Designing an antibody Fv against a Streptomyces peptidase inhibitor of family I36

Target sequence: MFRKIFVVAAAATLFGLATVPAQAASGPPSGAPCSVGSTSTICFAAYGDHIWVKDTKADGHAAVGLWVYSSDLATGHYCANATGAKGGWKDCNYNMRENVQIRFRSYSRAHADDNEHWVSGTASPLFYANTGG

Starting VH and VL, each numbered sequentially from its first residue: VH: EVQLQQSGAELVRAGSSVKMSCKASGYTFTSYYMNWVKQRPGQGLEWIGYIRPKSGYTKYNEKFKGKTTLTVDKSSSTAYMQLRSLTSEDSAVYFCARGLTHLPLLLNDYWGQGTTLTVSS VL: DISMTQGTSSLSARLGDRVTISCRASQDISNFLNWYQQKPDGTVSLLIYYASDLASGVPSRFSGSGSGTDYSLTISTLEQEDIATYFCQQAYTDSGTFGGGTKLEIK

The predicted pose of the binder on its target:
Amino acid sequence: MFRKIFVVAAAATLFGLATVPAQAASGPPSGAPCSVGSTSTICFAAYGDHIWVKDTKADGHAAVGLWVYSSDLATGHYCANATGAKGGWKDCNYNMRENVQIRFRSYSRAHADDNEHWVSGTASPLFYANTGG
Amino acid sequence: EVQLQQSGAELVRAGSSVKMSCKASGYTFTSYYMNWVKQRPGQGLEWIGYIRPKSGYTKYNEKFKGKTTLTVDKSSSTAYMQLRSLTSEDSAVYFCARGLTHLPLLLNDYWGQGTTLTVSS
Amino acid sequence: DISMTQGTSSLSARLGDRVTISCRASQDISNFLNWYQQKPDGTVSLLIYYASDLASGVPSRFSGSGSGTDYSLTISTLEQEDIATYFCQQAYTDSGTFGGGTKLEIK
């Protein structure tokens, strides 16, 4: 049924000449939990296991989103956004275990080659979320 | 079981150097930071610095930058702290403590037993 | 630099008492606050991290609370084994500044 809408809507977007601009997600979905820091923001979208990271300060440092499974605090997972304060959101997609708790936060990265080193005092609050089933 | 075994007590002369060790076991050595902490008799805890064994990256408390060198030997899972130009102010118990490397929580979940340093004038 | 103040350096209490130890930061540290216990033999262990999360194996009589600049460690029912010195530590920066400690004794 919607194959035709895909072709016609992509083509017409059904009506050709009124092409709807291609819709790339420009940010996290409405209702996604977000941790807001002084220099960055990180959000978690449980559908599809997405981590979204935005740099919110023009300071020359990339924003890094960090998440861990609550059952394994020693294994970090990182989403780096090096596009600057005007570069918008970075979308990192993961294959997380279902129905588990994660913890996440963001910070400014001190060194370009090492996501584990952060600019002191830039970490956002630690948030908890459950992954989906 | 996680263990941090520190080297034995040291009695050294003022002006000399000392190097003490912290041998880790029961976990993946390169997955955690190693912190070093000073405690003078009857006083509180003072953070010296940390080293990330995976890369050798170090961060020092400004007070200790000219005093201290932190190193690791990954093959023996051992962290080292060298103190130079020793004075009586350096007489203290020194702890190593494991830390999470990627959460800026800096939590030190396992501690060594401490190494007592006595500096004689 | 962030300084950490424990307003009481020594505290005496009776077995079974509720004990509260305070810690104040010189600026907002956003719950990046840890608590450590140092036993009389010198042994140090983690009790609380991120202001209120219990470390593995810590008895439930310990709890942490607070926000901003003001934090507390509470022992709901004091036991003999809780004789120790208690230190707070800010983890907002990577310098890890400690408070001066509060020595807890049985009266």

None of these binders has been made or tested, so every structure and every effect on binding is a prediction.

Q: In the starting parent sequence, VH Leu100 rests on target Leu73, VH Pro104 lies against target Arg105 and Trp118, and VH Leu105 grazes Arg105. What does VH L100Y/P104E/L105G do to this CDR-H3 loop?

A: It is predicted to weaken binding sharply, and the parent sequence stays. The mutant has no reliable modelled pose. Adding charge and flexibility to a hydrophobic loop may be costly, but no single substitution can be blamed.

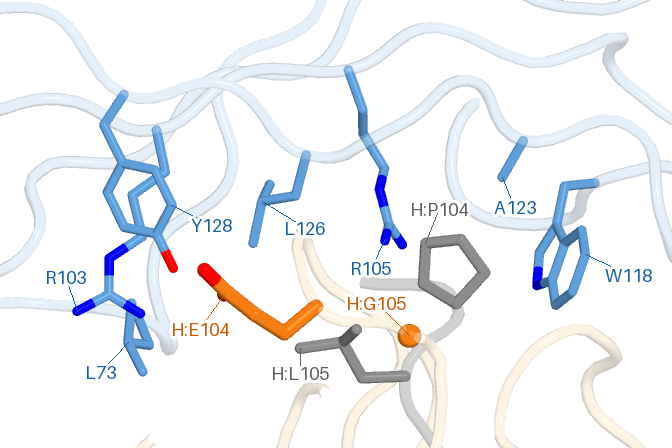
VH P104E/L105G, overlaid on the parent pose near target Leu73, Arg105 and Trp118, with old side chains gray, new ones orange and target residues blue. Here and below, any dashes link polar atoms that lie close in one sampled model; the discussion ignores those that don't recur across predictions.

Q: What about VH Y32I/H102K/P104A? VH Tyr32 touches target Ala74, and VH His102 hydrogen-bonds to the Ala74 backbone while lying along Ala74 to Gly76 and Tyr78. VH Pro104 contacts Arg105 and Trp118.

A: The result is a predicted loss, so the mutant is dropped. VH Ile32 has no stable contact, VH Lys102 meets Leu73 and Ala74 without the hydrogen bond, and VH Ala104 touches Tyr107. New bonds to target Glu116 and His117 apparently cannot offset these changes and the loss of several VL contacts.

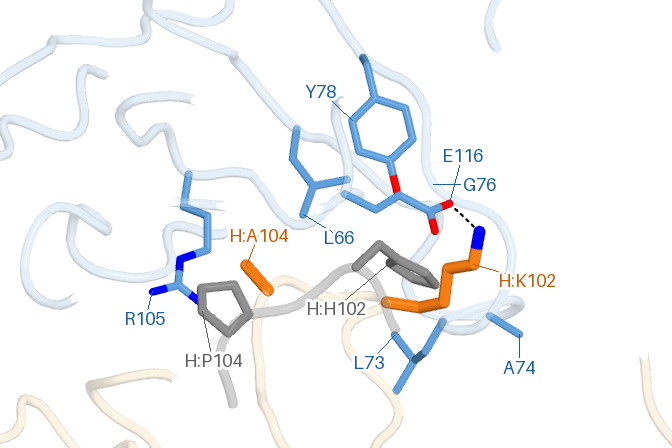
VH H102K/P104A, with target Leu73, Ala74, Tyr78 and Arg105.

Q: VL Ser30, in CDR-L1, makes no lasting contact with the target. Does VL S30T matter?

A: It is expected to help, and this mutant becomes the parent sequence. VL Thr30 has no stable contact either, so the contacts offer no explanation. Its branched side chain might steady the loop.

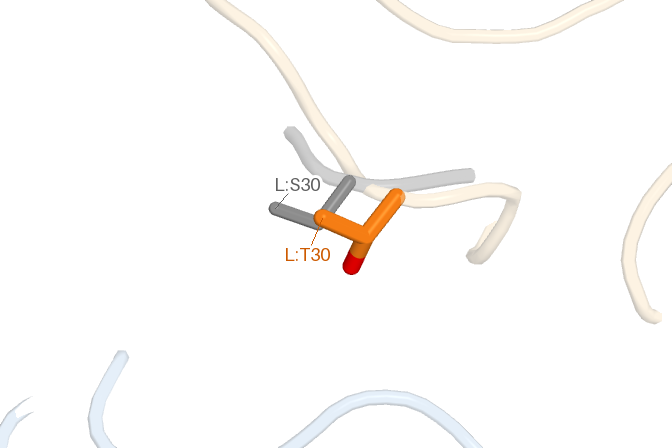
VL S30T, with no target residue near enough to be drawn.

Q: How does VH Y57R/P104L with VL Y50H fare? VH Tyr57 leans on target His117, and VH Pro104 now only brushes Arg105. VL Tyr50 hydrogen-bonds to the Leu126 backbone and sits against Leu126 and Tyr128.

A: Binding is predicted to weaken, and the parent sequence is kept. VH Arg57 holds His117 and adds a salt bridge to Asp114, while VH Leu104 hardly reaches Arg105. VL His50 retains only the Leu126 packing, and VL Tyr92 loses a bond to the Gly121 backbone. These losses may outweigh the exposed ion pair.

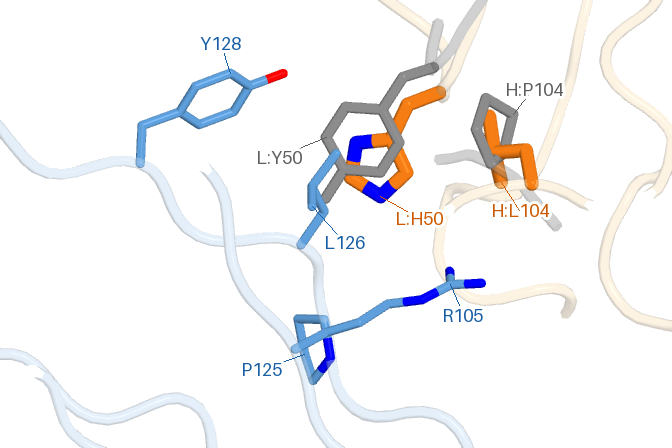
VH P104L and VL Y50H, with target Arg105, Leu126 and Tyr128.

Q: And VH Y57R/T101N/P104L? VH Tyr57 contacts target His117, while VH Thr101 and VH Pro104 skim Glu116 and Arg105 respectively.

A: This combination is expected to hurt and is not kept. VH Arg57 pairs with both Asp113 and Asp114, but VH Asn101 still only skims Glu116, VH Leu104 finds no steady partner, and VH Leu100 leaves Ala74. Salt bridges at a solvent-exposed edge often repay little of the cost of shedding water, which may apply here.

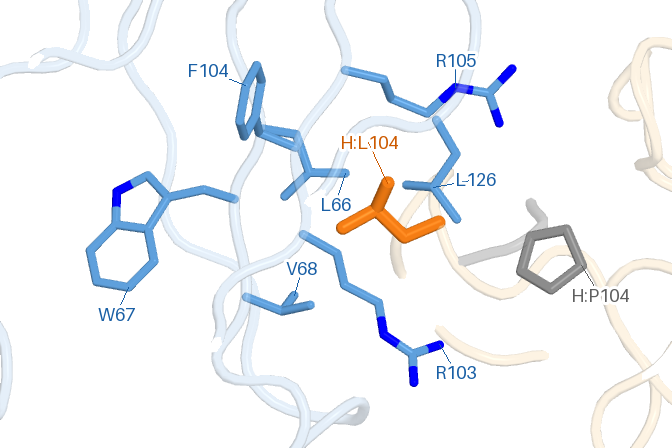
VH P104L, with target Leu66, Val68, Phe104 and Arg105.

Q: What does VH P104L do alone, replacing a proline that only brushes target Arg105?

A: It gives a predicted loss, leaving the parent sequence in place. VH Leu104 settles against Arg105 and VH Leu106 gains Trp118, so the contacts do not account for the result. Proline's rigidity may matter more than extra surface in this version of the loop.

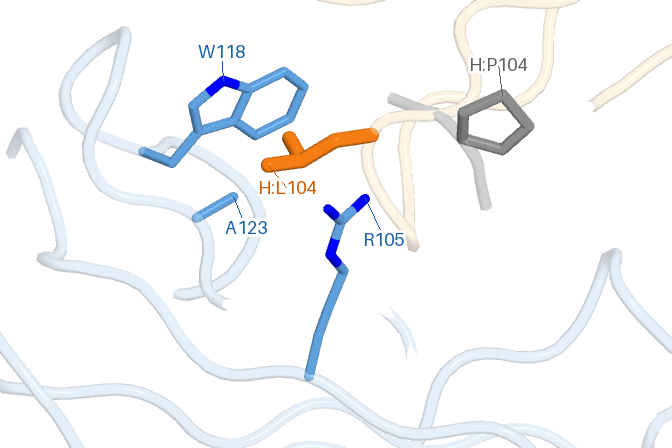
VH P104L, with target Arg105, Trp118 and Ala123.

Q: What about VL Y50H alone, where the CDR-L2 tyrosine bonds to the target Leu126 backbone and lies on Leu126 and Tyr128?

A: It is predicted to weaken binding and is set aside. VL His50 still touches Leu126 and hydrogen-bonds to Tyr128, but gives up the backbone bond and the packing on Tyr128. The shorter ring probably cannot span the same surface.

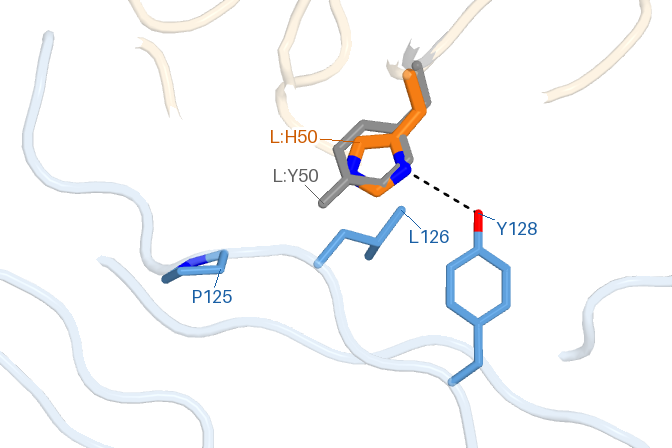
VL Y50H, with target Pro125, Leu126 and Tyr128.

Q: VH Tyr32, in CDR-H1, rests on target Ala74. What follows from VH Y32I by itself?

A: A predicted loss follows, and the tyrosine stays. VH Ile32 makes no sustained contact, probably because it lacks the reach of the aromatic ring.

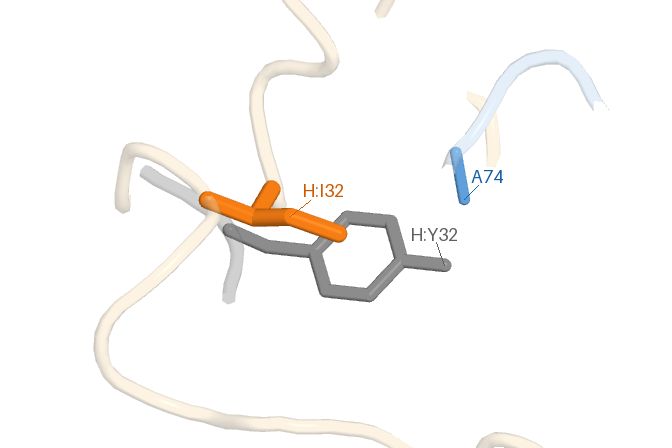
VH Y32I, with target Ala74.

Q: How does VL Y50L compare with the tyrosine, which covers target Leu126 and Tyr128 and bonds to the Leu126 backbone?

A: Leucine is expected to hurt badly and is rejected. It keeps only the Leu126 packing. Histidine, which can still hydrogen-bond, costs less, suggesting that this position benefits from a ring with a polar group.

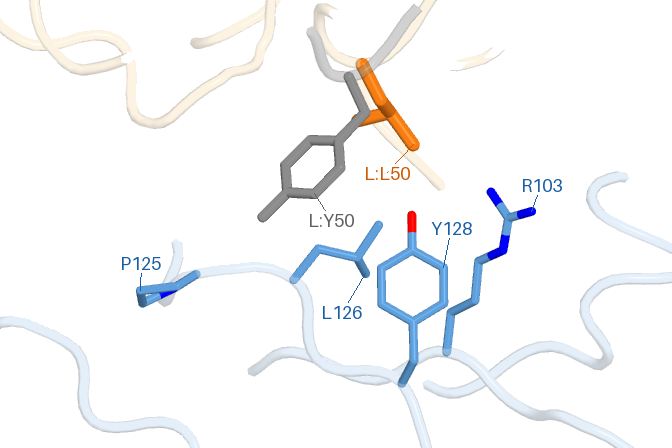
VL Y50L, with target Arg103, Leu126 and Tyr128.

Q: What happens with VH L103I/L105S and VL T93S? VH Leu103 grazes target Leu66 and Arg105, VH Leu105 presses on Arg105, and VL Thr93 lightly touches Trp118 and Ser120.

A: Predicted binding weakens, so the parent sequence is unchanged. All three new side chains make only glancing contacts, and VH Ser105 no longer covers Arg105. That lost nonpolar contact may outweigh new bonds from VH Tyr33 and VH Tyr50 to His117, though the substitutions cannot be separated.

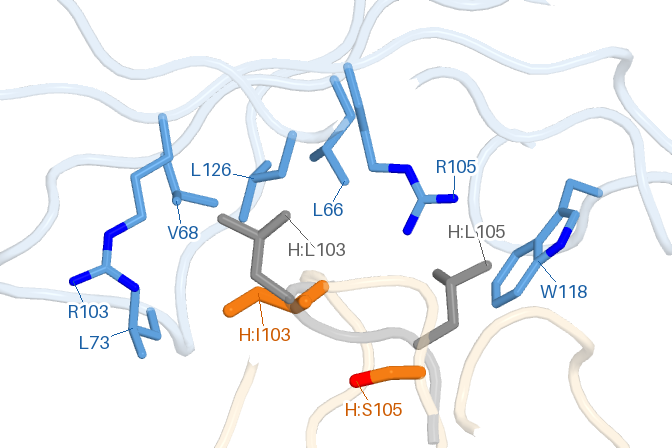
VH L103I/L105S, with target Leu66, Leu73, Arg105 and Trp118.

Q: VH Thr101, VH Pro104 and VL Thr93 sit loosely by target Glu116, Arg105 and the Trp118/Ser120 pair, respectively. What comes of VH T101N/P104S with VL T93R?

A: A large predicted loss rules it out. VH Ser104 meets Trp118, VH Asn101 and VL Arg93 make only faint contacts, and VL Tyr92 loses a bond to the Gly121 backbone. A looser CDR-H3 or a poorly placed charge could be responsible, but the contacts do not settle it.

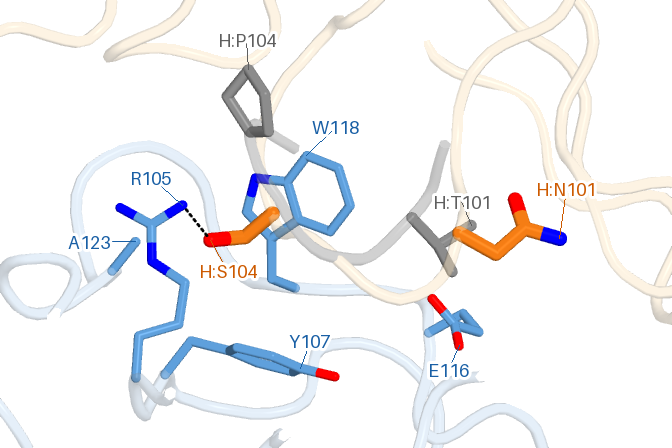
VH T101N/P104S, with the parent overlaid on the mutant pose near target Arg105, Glu116 and Trp118.

Q: VL Asp53 forms a salt bridge with target Arg103 and a hydrogen bond with Tyr128. What is the effect of VL D53V?

A: It is expected to hurt, so aspartate remains. VL Val53 can make neither interaction and merely brushes Tyr128. A new bond from VH His102 to Glu116 apparently does not make up for losing the charged partner of Arg103.

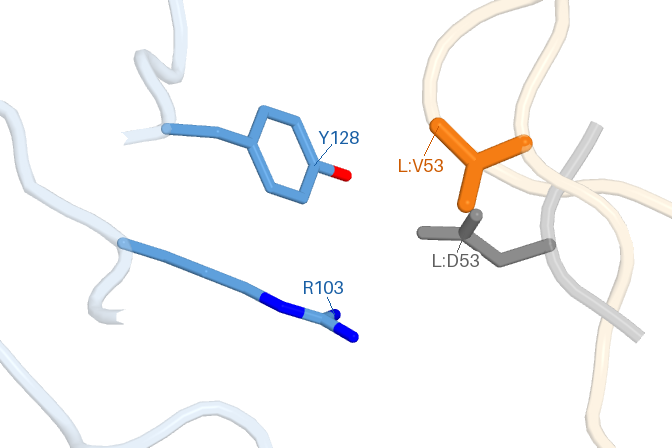
VL D53V, with target Arg103 and Tyr128.

Q: What does VH T101N with VL F32L/Y50H do? VH Thr101 skims target Glu116, VL Phe32 lies on Arg105 and Pro125, and VL Tyr50 holds Leu126 and Tyr128.

A: It is predicted to strengthen binding and becomes the parent sequence. VH Asn101 sits against Glu116, VL Leu32 contacts Arg105 and Leu126, and VL His50 now touches Leu73 and hydrogen-bonds to Arg103. VH Leu105 reaches Leu66 and Val68, while VL contacts with Gly121 and the VL Asp53 bond to Tyr128 disappear. Since Y50H alone is a predicted loss, the benefit may come from a joint shift in fit, with no one substitution clearly responsible.

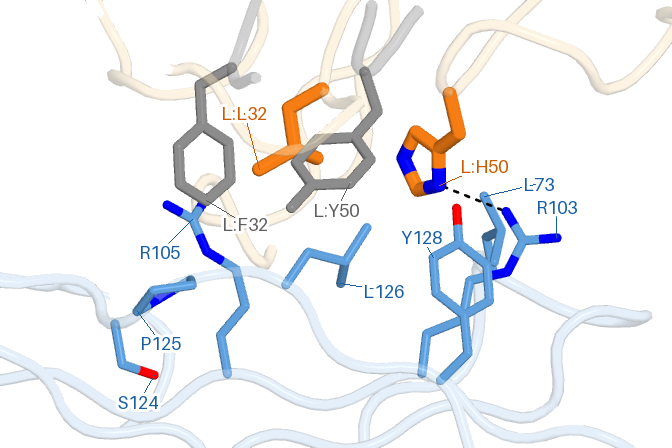
VL F32L/Y50H, with target Leu73, Arg103, Arg105 and Leu126.

Q: VH Pro104 now touches target Leu66, Tyr107 and Trp118, and its backbone bonds to Arg105. What does VH P104L do in this setting?

A: It brings a predicted gain and is carried into the parent sequence. VH Leu104 nestles against Leu66, Trp67, Val68, Phe104 and Arg105 on the target's strands. VH Leu103 takes over the Arg105 bond and the Tyr107 contact, though VH Arg52 loses its Glu116 salt bridge and VH Leu100 leaves Leu73. The preceding substitutions probably position the loop so that leucine can reach a hydrophobic patch it missed before.

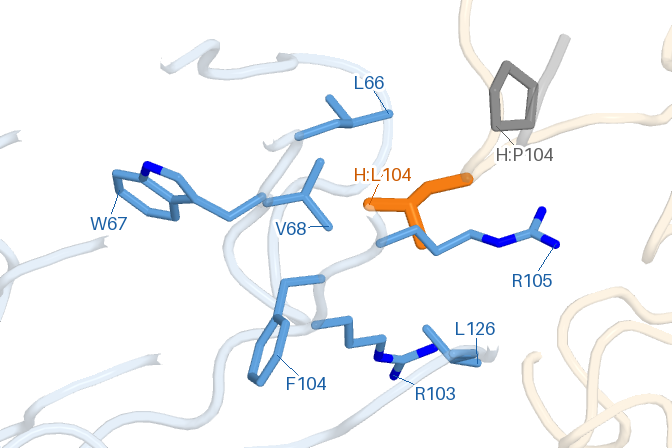
VH P104L, with the parent overlaid on the mutant pose near target Leu66, Trp67, Val68 and Phe104.

Q: VL Leu32 lies against target Arg105 and Leu126. What does VL L32A change?

A: It is predicted to weaken binding greatly and is discarded. VL Ala32 has no stable contact, and its neighbors VL Thr30 and VL Asn31 lose their hold on Leu126 and Tyr128. The leucine's bulk seems to seat the whole of CDR-L1.

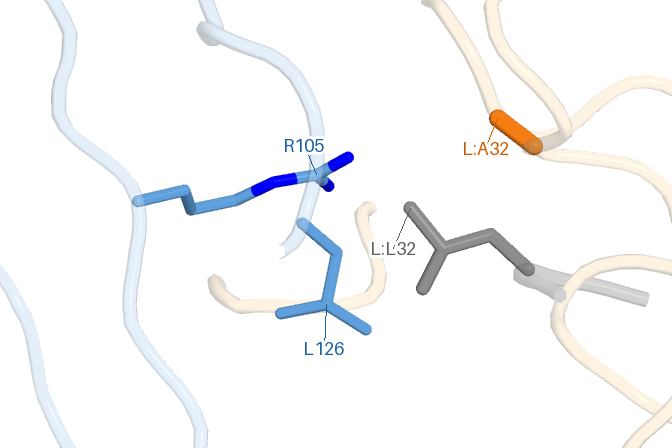
VL L32A, with target Arg105 and Leu126.

Q: And VL L32N, which puts a similarly sized polar residue in place of that leucine by target Arg105 and Leu126?

A: The predicted loss is again large, and leucine stays. VL Asn32 hydrogen-bonds to Arg105, but the packing is gone, as is the VL Thr30 bond to Leu126. Together with the alanine result, this suggests a need for nonpolar bulk.

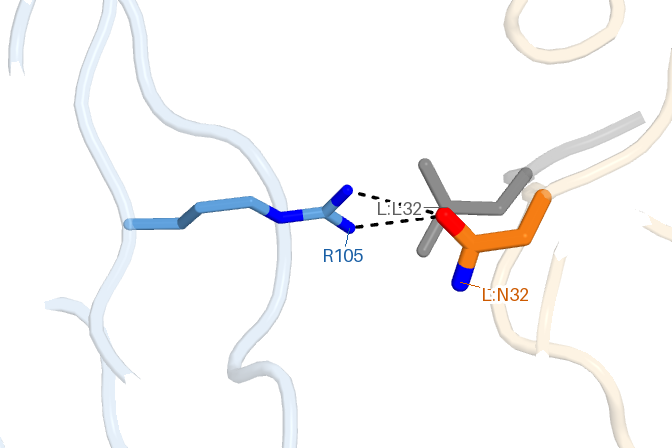
VL L32N, with the parent overlaid on the mutant pose near target Arg105.

Q: VL Tyr92, in CDR-L3, rests on target Pro125 and bonds through its backbone to Arg105. How does VL Y92K fare?

A: It is expected to hurt considerably, and the parent sequence stands. VL Lys92 keeps the backbone bond but loses Pro125, while VH Tyr33 leaves Trp118 and VL Asn31 loses its bond to Tyr128. An aromatic ring suits a proline surface, and a positive charge near Arg105 is probably unwelcome.

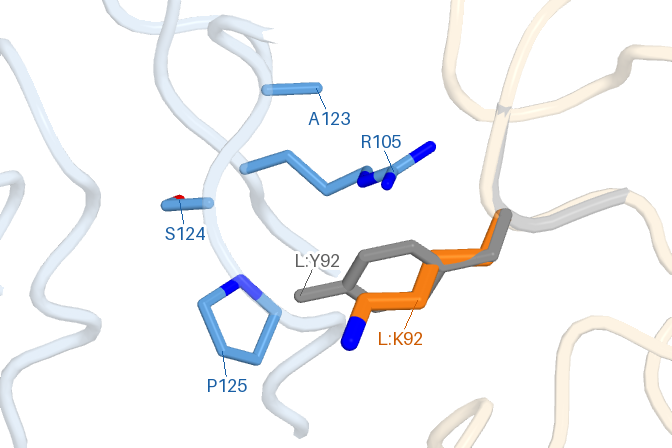
VL Y92K, with target Arg105, Ser124 and Pro125.

Q: Which design comes out best overall?

A: The one carrying VH T101N/P104L and VL S30T/F32L/Y50H. It is predicted to bind far more strongly than the starting design, with a confidently modelled interface.

Final sequences: VH: EVQLQQSGAELVRAGSSVKMSCKASGYTFTSYYMNWVKQRPGQGLEWIGYIRPKSGYTKYNEKFKGKTTLTVDKSSSTAYMQLRSLTSEDSAVYFCARGLNHLLLLLNDYWGQGTTLTVSS VL: DISMTQGTSSLSARLGDRVTISCRASQDITNLLNWYQQKPDGTVSLLIYHASDLASGVPSRFSGSGSGTDYSLTISTLEQEDIATYFCQQAYTDSGTFGGGTKLEIK

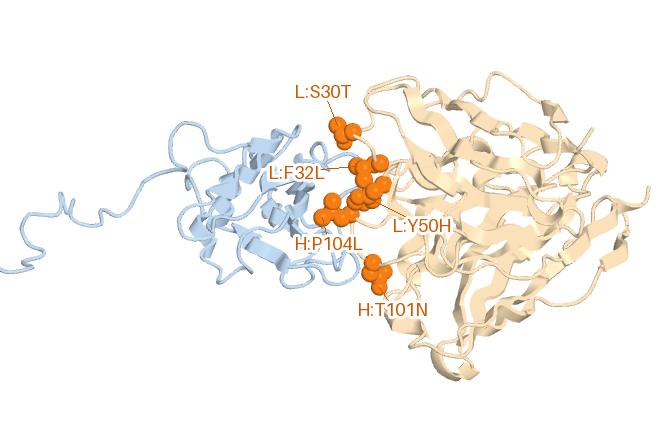
The final complex, with the target pale blue, the binder pale orange and side chains that differ from the start as orange spheres.

Q: What does this target want from a binder?

A: The predictions favor a hydrophobic CDR-H3 tip. VH Leu104 covers the target patch around Leu66, Val68 and Phe104, with VH Leu103, Leu105 and Leu106 spreading over target Tyr107, Trp118, Leu73 and Ala74. Leucine at VH 104 is favored only once VH T101N and VL F32L/Y50H are in place.

Around target Arg105, Pro125 and Leu126, they favor nonpolar bulk at VL 32, tyrosine at VL 92 and threonine at VL 30, which ends up touching Pro125 and Leu126. Target Arg103 suits an acid at VL 53 and a hydrogen-bonding ring at VL 50, where histidine is favored only in combination.

The predictions argue against a small or polar residue at VL 32, lysine at VL 92, and aliphatic replacements for the VL 50 ring, VL Asp53 or VH Tyr32. Mutants that combine small or charged residues in the CDR-H3 tip with other substitutions also fare poorly, and extra salt bridges from VH 57 do not rescue the mutants that carry them.